Biochemist: How does a binder grip a surface where acidic side chains, polar loops and hydrophobic residues lie side by side? That is the problem posed by this DUF4440 domain-containing protein from the Terrabacteria group, and our binder is a nanobody.

The target sequence is: MNNSVEEVREVLERYIKGTYTADIPMLESVFHIEARMTGYLGDQLLIGTPAPFIEDMGSQASMKEQGIPYQAEVRDVEVNGSVAKATVHETGFRGSAELVDHFHLLCENGEWKIISKTFTTIG

The starting nanobody is: QVQLQESGGGLVQPGGSLRLSCAASGDVSRIKTVGWYRQSPGKQRELVATIFSNGFATHVYSVKGRFTISRENAKNAWYLQMNSLKPEDTGVYYCHAGFARRRESWGQGTQVTVSS

Structure prediction before any mutation:
Amino acid sequence: MNNSVEEVREVLERYIKGTYTADIPMLESVFHIEARMTGYLGDQLLIGTPAPFIEDMGSQASMKEQGIPYQAEVRDVEVNGSVAKATVHETGFRGSAELVDHFHLLCENGEWKIISKTFTTIG
Amino acid sequence: QVQLQESGGGLVQPGGSLRLSCAASGDVSRIKTVGWYRQSPGKQRELVATIFSNGFATHVYSVKGRFTISRENAKNAWYLQMNSLKPEDTGVYYCHAGFARRRESWGQGTQVTVSS
């Protein structure tokens, strides 16, 4: 087990915690400045950047403050040199939504950042 | 500023239905999210359902399949259709609008009582 896998996992854990607690600086810290976020939220195709997601998380009390049973699990971490991929499975998002997030990451100047999130709603 | 006015609460038998309405006035174009919350006697206010500006809606597990949040764009109105009501659903229901930078507006609440 090498340091890079743990570093990538740590970035995704910050993504999860930032989402759960609506910690805007934490969420901004995990995304590369050029990151894209594309996927299906319910039936709606969303193509864009992380900024609208981060803003929406900050518009209400956090899931933690509301006692929502949000859970997420990091899976399938694969690191090849300075690039990586991973999957996050989410349940209880904003109540009861279930999502799968496919992440790609890159390491730049010693820092791992999310460069792409492609996601879909599965329940 | 945005002002919210709820309506549609009342007394209903178990298994019955109610439709709550939330009408918004003012700078409604700035609304990012609308949520329905409820406060049961002796409990803290809790989330029931949320609808985002893009139309995505979600519900807490306890009401999933029974309640539906929706939006009517032409009227700047949001609804909570409440079916298969149970005594546990009794409480004051509040409409909530969320804006950028954690700014928010709340309605005054409408009472829902589910009783035989």

Structural biologist: Every structure and binding effect here is a model prediction, not an experimental finding. Numbering runs sequentially along each chain, without an antibody scheme. Each mutant is compared with the template, the best design so far.

Biochemist: What happens with threonine 58 to serine in CDR2, plus phenylalanine 99 to leucine in CDR3?

Structural biologist: The pair is strongly disfavored by the calculation. In the template, Thr58 rests against target Arg94, and Phe99 grazes target Ser59. The mutant cannot be placed reliably, and neither edit can be blamed alone.

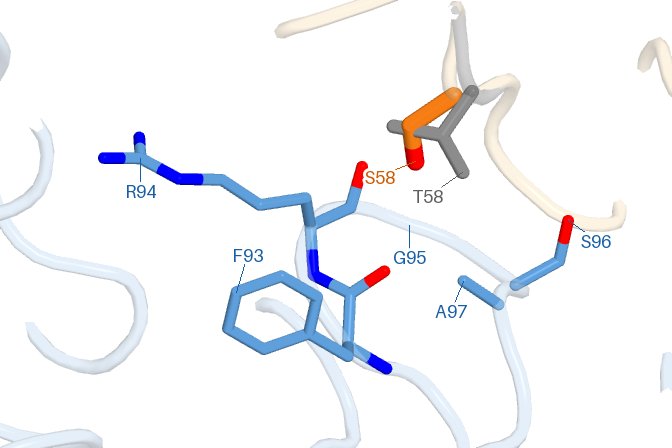
Threonine 58 to serine, overlaid on the template's pose near target Arg94 and Ser96, with the old side chain gray, the new one orange and target residues blue. Here and below, any dashes link polar atoms that lie close in one sampled model; the description keeps to bonds found in a majority of the models.

Biochemist: And asparagine 54 to phenylalanine with phenylalanine 99 to glutamine?

Structural biologist: That is a predicted gain, and the mutant becomes the template. In CDR2, Asn54 hardly reaches the target, whereas Phe54 lies against target Leu41, Leu46 and Asp56. Binder Gln99 stays peripheral. Covering the leucines with a hydrophobic ring plausibly helps, although the edits come together and share the credit.

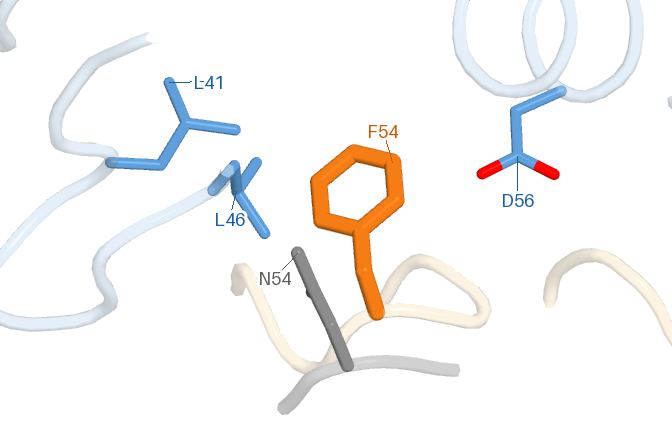
Asparagine 54 to phenylalanine, beside target Leu41, Leu46 and Asp56.

Biochemist: What about arginine 102 to tyrosine, in CDR3?

Structural biologist: It is predicted to bind worse. Arg102 meets target Gln60 and Ala61 and forms a salt bridge with Glu65. The neutral tyrosine lies instead against target Ile24, Glu55 and Gly58, and binder Thr33 loses its hydrogen bond to target Ser59. Here the new contacts apparently fail to repay the losses.

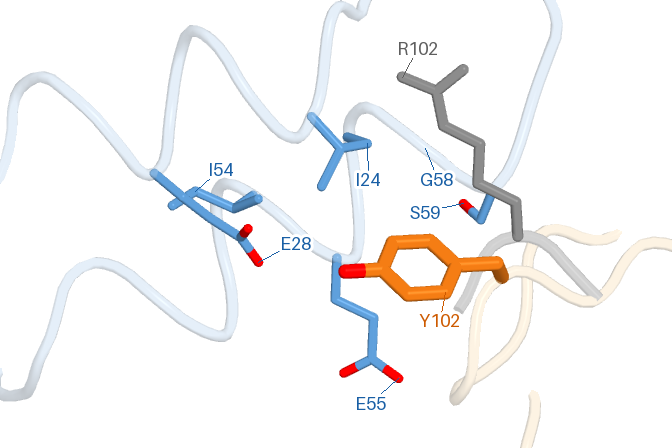
Arginine 102 to tyrosine, with the old binder overlaid on the new pose near target Ile24, Glu55 and Gly58.

Biochemist: How does threonine 58 to tyrosine fare with glutamine 99 to asparagine?

Structural biologist: The predicted loss is large. Thr58 sits against target Arg94 and Gln99 skims target Gly58 and Ser59, but the mutant has no dependable pose for comparison. Both mutants replacing Thr58 fare badly, which suggests that its fit matters, though both also alter position 99.

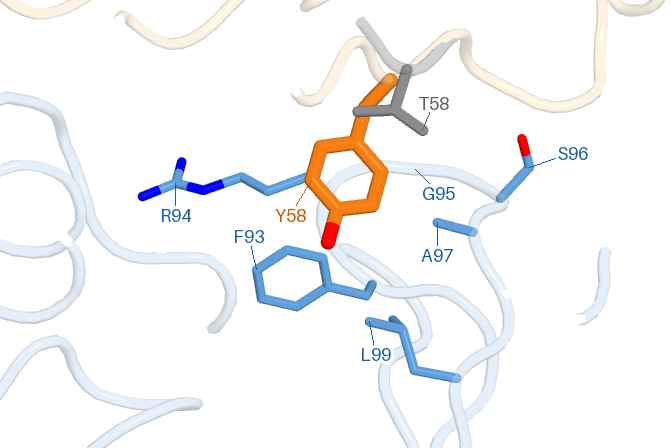
Threonine 58 to tyrosine, overlaid on the template's pose near target Phe93, Arg94 and Ser96.

Biochemist: In CDR1, what does threonine 33 to isoleucine do?

Structural biologist: It is predicted to be harmful. Thr33 touches target Asp56 and hydrogen-bonds to Ser59 and Gln60. Isoleucine, which has no hydroxyl, still touches the latter two but loses the bonds. Binder Ser53 also loses a hydrogen bond to target Asp56, so the disturbance seems to spread.

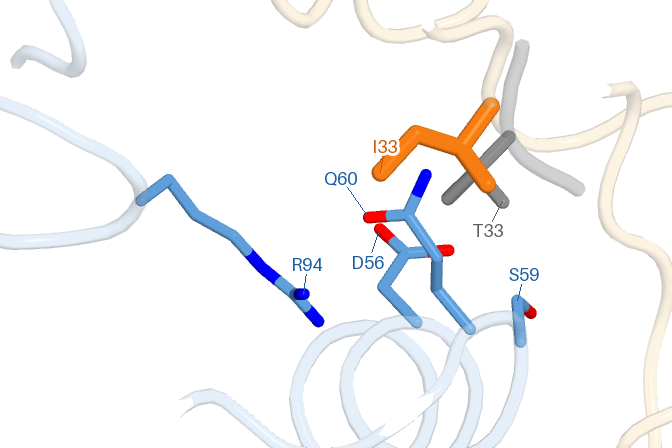
Threonine 33 to isoleucine, among target Asp56, Ser59, Gln60 and Arg94.

Biochemist: And arginine 102 to histidine?

Structural biologist: This mutant is predicted to bind far worse. Histidine is shorter and mostly neutral, so it probably cannot reproduce arginine's salt bridge to target Glu65. With no trustworthy pose, the contacts cannot explain why it costs more than tyrosine.

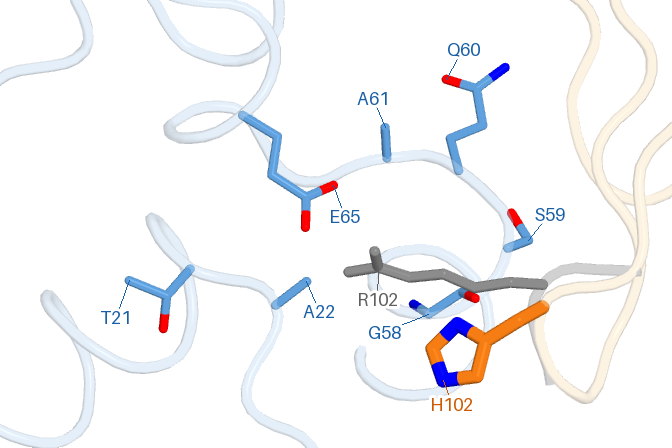
Arginine 102 to histidine, near target Gln60, Ala61 and Glu65.

Biochemist: What of phenylalanine 56 to tyrosine, in CDR2?

Structural biologist: The calculation disfavors it. Either ring nestles against target Leu41, Phe93, Ala97 and Thr121, so the contacts alone give no reason. My inference is that this largely hydrophobic patch accommodates an added hydroxyl poorly.

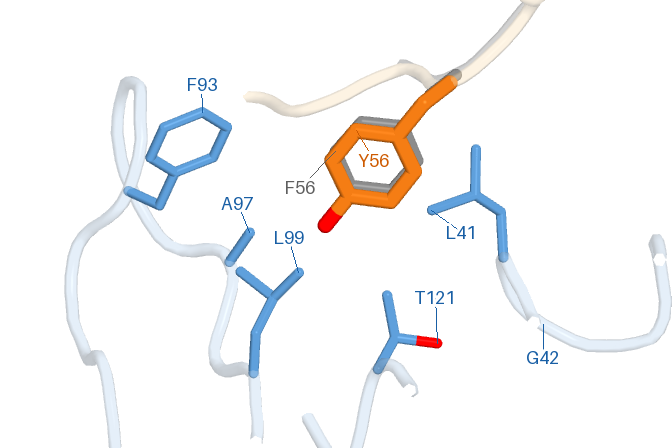
Phenylalanine 56 to tyrosine, beside target Leu41, Phe93, Ala97 and Thr121.

Biochemist: And phenylalanine 54 to leucine?

Structural biologist: It is predicted to be harmless, with no gain, so the template keeps Phe54. Leucine retains the contact with target Leu46, gives up Leu41 and Asp56, and makes a backbone hydrogen bond to target Gln44. An aliphatic side chain seems to serve about as well as a ring.

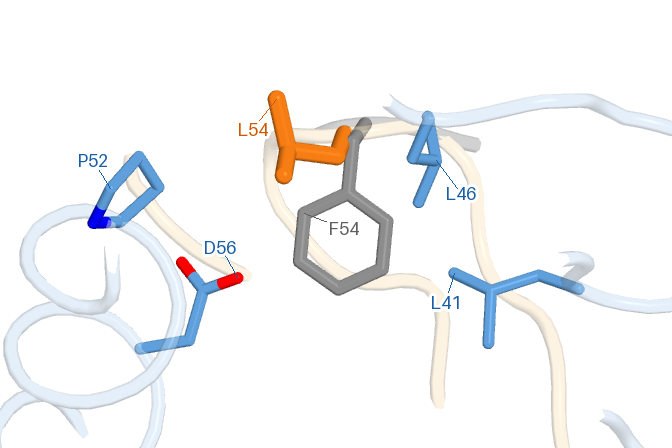
Phenylalanine 54 to leucine, near target Leu41, Leu46, Pro52 and Asp56.

Biochemist: What follows from arginine 101 to glycine, in CDR3?

Structural biologist: The edit is predicted to be helpful and joins the template. Both residues only brush target Gly58, so direct contacts don't explain it. Glycine may let the loop settle more comfortably.

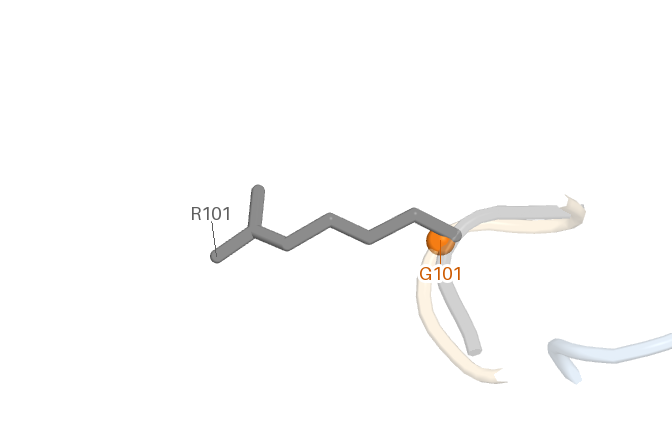
Arginine 101 to glycine, with no target residue close enough to draw.

Biochemist: With Gly101 in place, how does threonine 33 to isoleucine fare?

Structural biologist: It brings a large predicted loss. The side chain leaves target Asp56, Ser59 and Gln60 for Arg94, giving up threonine's hydrogen bonds. Binder Ser53 also loses its backbone hydrogen bond to target Asp56, again suggesting a disturbed polar network.

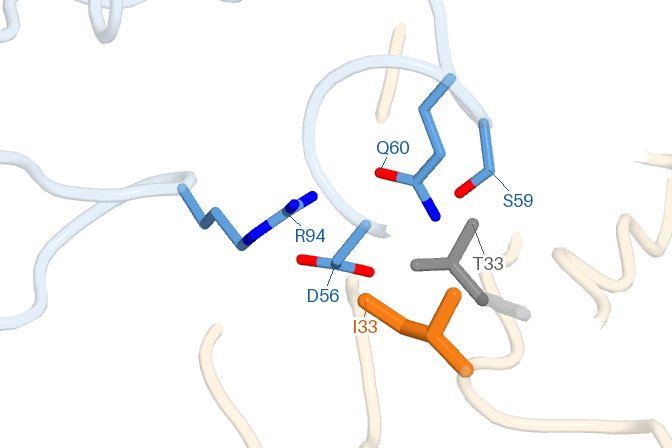
Threonine 33 to isoleucine, near target Asp56, Ser59, Gln60 and Arg94.

Biochemist: And arginine 102 to tyrosine on this template?

Structural biologist: Predicted binding is about unchanged, and Arg102 stays. Tyrosine again trades the salt bridge with target Glu65 for contacts with Ile24, Glu55 and Gly58. Binder Lys32 loses its salt bridge too, while binder Thr50 gains contact with target Arg94. The exchanges seem to balance here, so the Glu65 bridge is not indispensable.

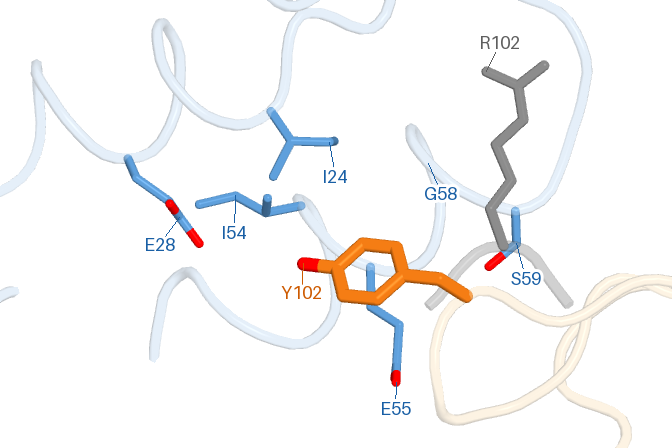
Arginine 102 to tyrosine, with the old binder superimposed on the new pose beside target Ile24, Glu55 and Gly58.

Biochemist: What about arginine 30 to lysine, in CDR1?

Structural biologist: It is favored by the calculation and carried into the template. Neither residue holds a lasting contact with the target, and both are positive, so the contacts leave this gain unexplained.

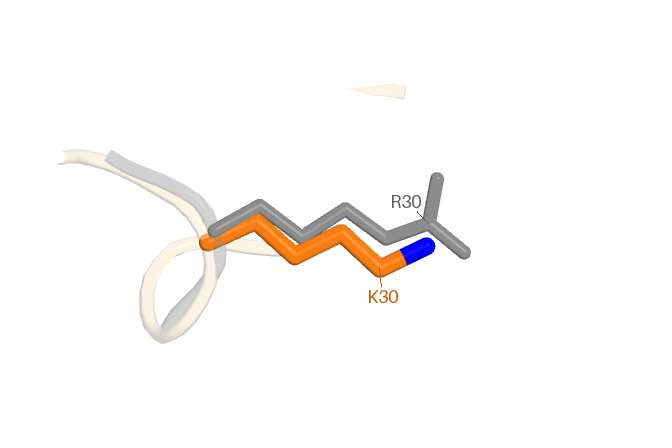
Arginine 30 to lysine, with no target residue within drawing range.

Biochemist: Now that Lys30 is present, what does threonine 33 to isoleucine do?

Structural biologist: It is predicted to be very harmful. Ile33 leans on target Ser59 and Gln60 but lacks threonine's hydrogen bond to Ser59 and its contact with Asp56. Binder Thr58 also switches its hydrogen bond from the backbone of target Arg94 to that of Ala97, hinting at a shifted fit.

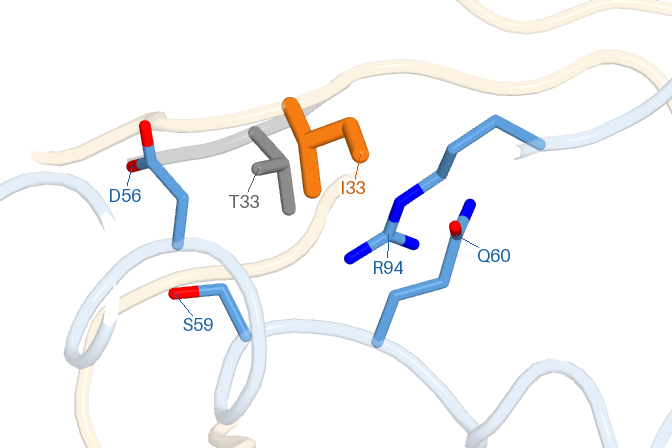
Threonine 33 to isoleucine, shown with target Asp56, Ser59, Gln60 and Arg94.

Biochemist: Suppose threonine 33 to isoleucine comes with alanine 100 to proline, in CDR3?

Structural biologist: Together they are predicted to be harmless, but the template stays as it is. Ile33 now touches target Asp56 as well as Ser59 and Gln60, and Pro100 keeps alanine's contact with target Glu55. Binder Tyr37 gains a hydrogen bond to target Gln60. These contacts may compensate for the missing hydroxyl, whose value apparently depends on its surroundings.

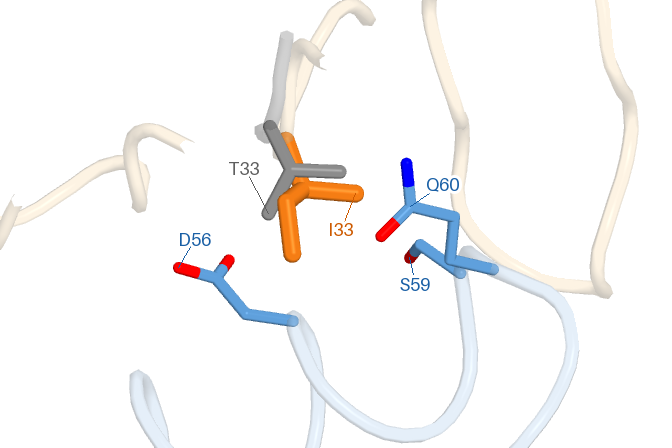
Threonine 33 to isoleucine, beside target Asp56, Ser59 and Gln60.

Biochemist: What happens with lysine 32 to aspartate, in CDR1?

Structural biologist: The calculation strongly disfavors it. Lys32 forms a salt bridge with target Glu55 and touches Ser59, whereas aspartate finds no stable partner. Neighboring binder Thr33 loses its contacts as well. A negative charge is probably repelled by target Glu55 and Asp56.

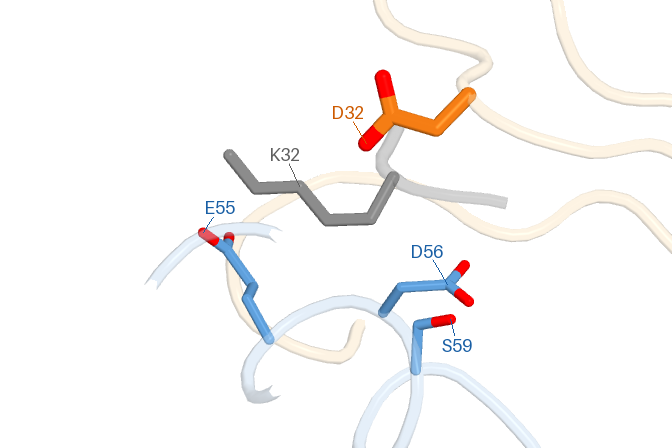
Lysine 32 to aspartate, near target Glu55, Asp56 and Ser59.

Biochemist: And alanine 100 to proline by itself?

Structural biologist: That mutant is predicted to bind worse. Ala100 rests on target Glu55, while proline only grazes target Ser59, perhaps because its ring constrains the loop. Ile33 and Pro100 are each disfavored on this template yet neutral together, so their effects do not simply add.

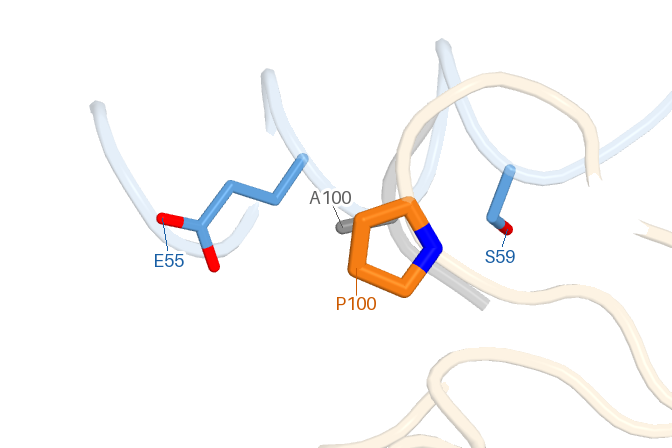
Alanine 100 to proline, beside target Glu55 and Ser59.

Biochemist: How about serine 53 to threonine, in CDR2?

Structural biologist: A large loss is predicted. Ser53 hydrogen-bonds to target Asp56 through both backbone and side chain. Threonine keeps a hydroxyl but makes no persistent contact, and binder Phe52 parts from target Phe93 and Arg94. There may be no room for the extra methyl group.

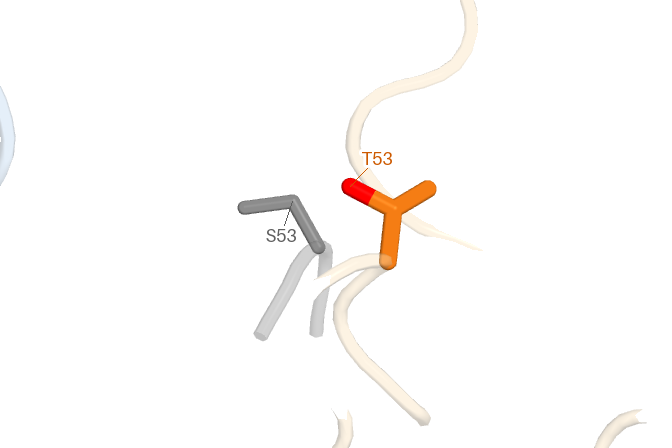
Serine 53 to threonine, with the old binder overlaid on the new pose and no target residue near enough to draw.

Biochemist: And phenylalanine 56 to glutamate?

Structural biologist: It is predicted to bind far worse. The ring covers target Leu41, Phe93, Ala97 and Thr121, while the mutant yields no reliable arrangement. Burying a carboxylate there would probably be costly, consistent with the smaller penalty for tyrosine's hydroxyl.

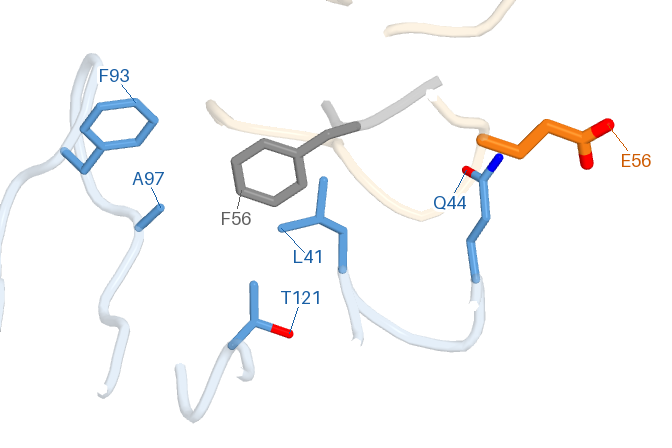
Phenylalanine 56 to glutamate, overlaid on the template's pose near target Leu41, Phe93, Ala97 and Thr121.

Biochemist: Which design comes out best overall?

Structural biologist: The one combining arginine 30 to lysine, asparagine 54 to phenylalanine, phenylalanine 99 to glutamine and arginine 101 to glycine. It is predicted to bind far better than the start, with a confidently modelled interface.

Its sequence is: QVQLQESGGGLVQPGGSLRLSCAASGDVSKIKTVGWYRQSPGKQRELVATIFSFGFATHVYSVKGRFTISRENAKNAWYLQMNSLKPEDTGVYYCHAGQAGRRESWGQGTQVTVSS

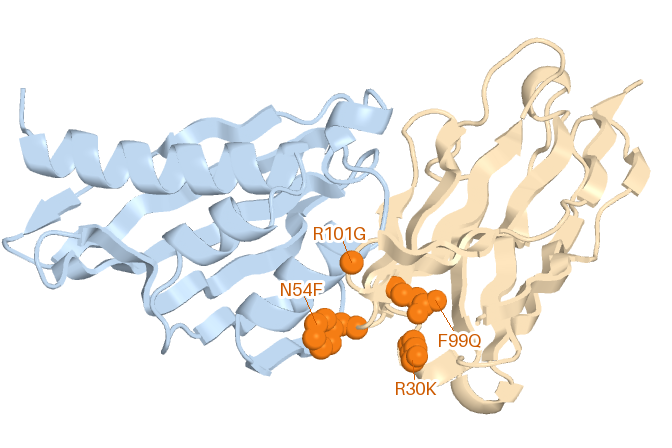
The whole final complex, with the target pale blue, the binder pale orange and side chains that differ from the start as orange spheres.

Biochemist: So what does this target want from a binder?

Structural biologist: The predictions favor hydrophobic side chains in CDR2: phenylalanine at 56 against target Leu41 and Phe93, and phenylalanine or leucine at 54 against target Leu46. Beside these, they favor small hydroxyl-bearing residues, with Ser53 bonding to target Asp56, Thr33 to target Ser59 and, less certainly, Thr58 to the backbone of target Arg94.

They also favor Lys32 facing target Glu55, with Ala100 alongside, and Arg102 facing target Glu65, although tyrosine matches that arginine in one setting. Binder Tyr37, Phe52, His59 and Tyr61 also line the modelled interface, but no edit tests them. Lys30 and Gly101 are favored despite little or no contact.

The calculations argue against polarity at binder position 56, negative charge at 32, branching at 53, histidine at 102, and either isoleucine at 33 or proline at 100 on its own.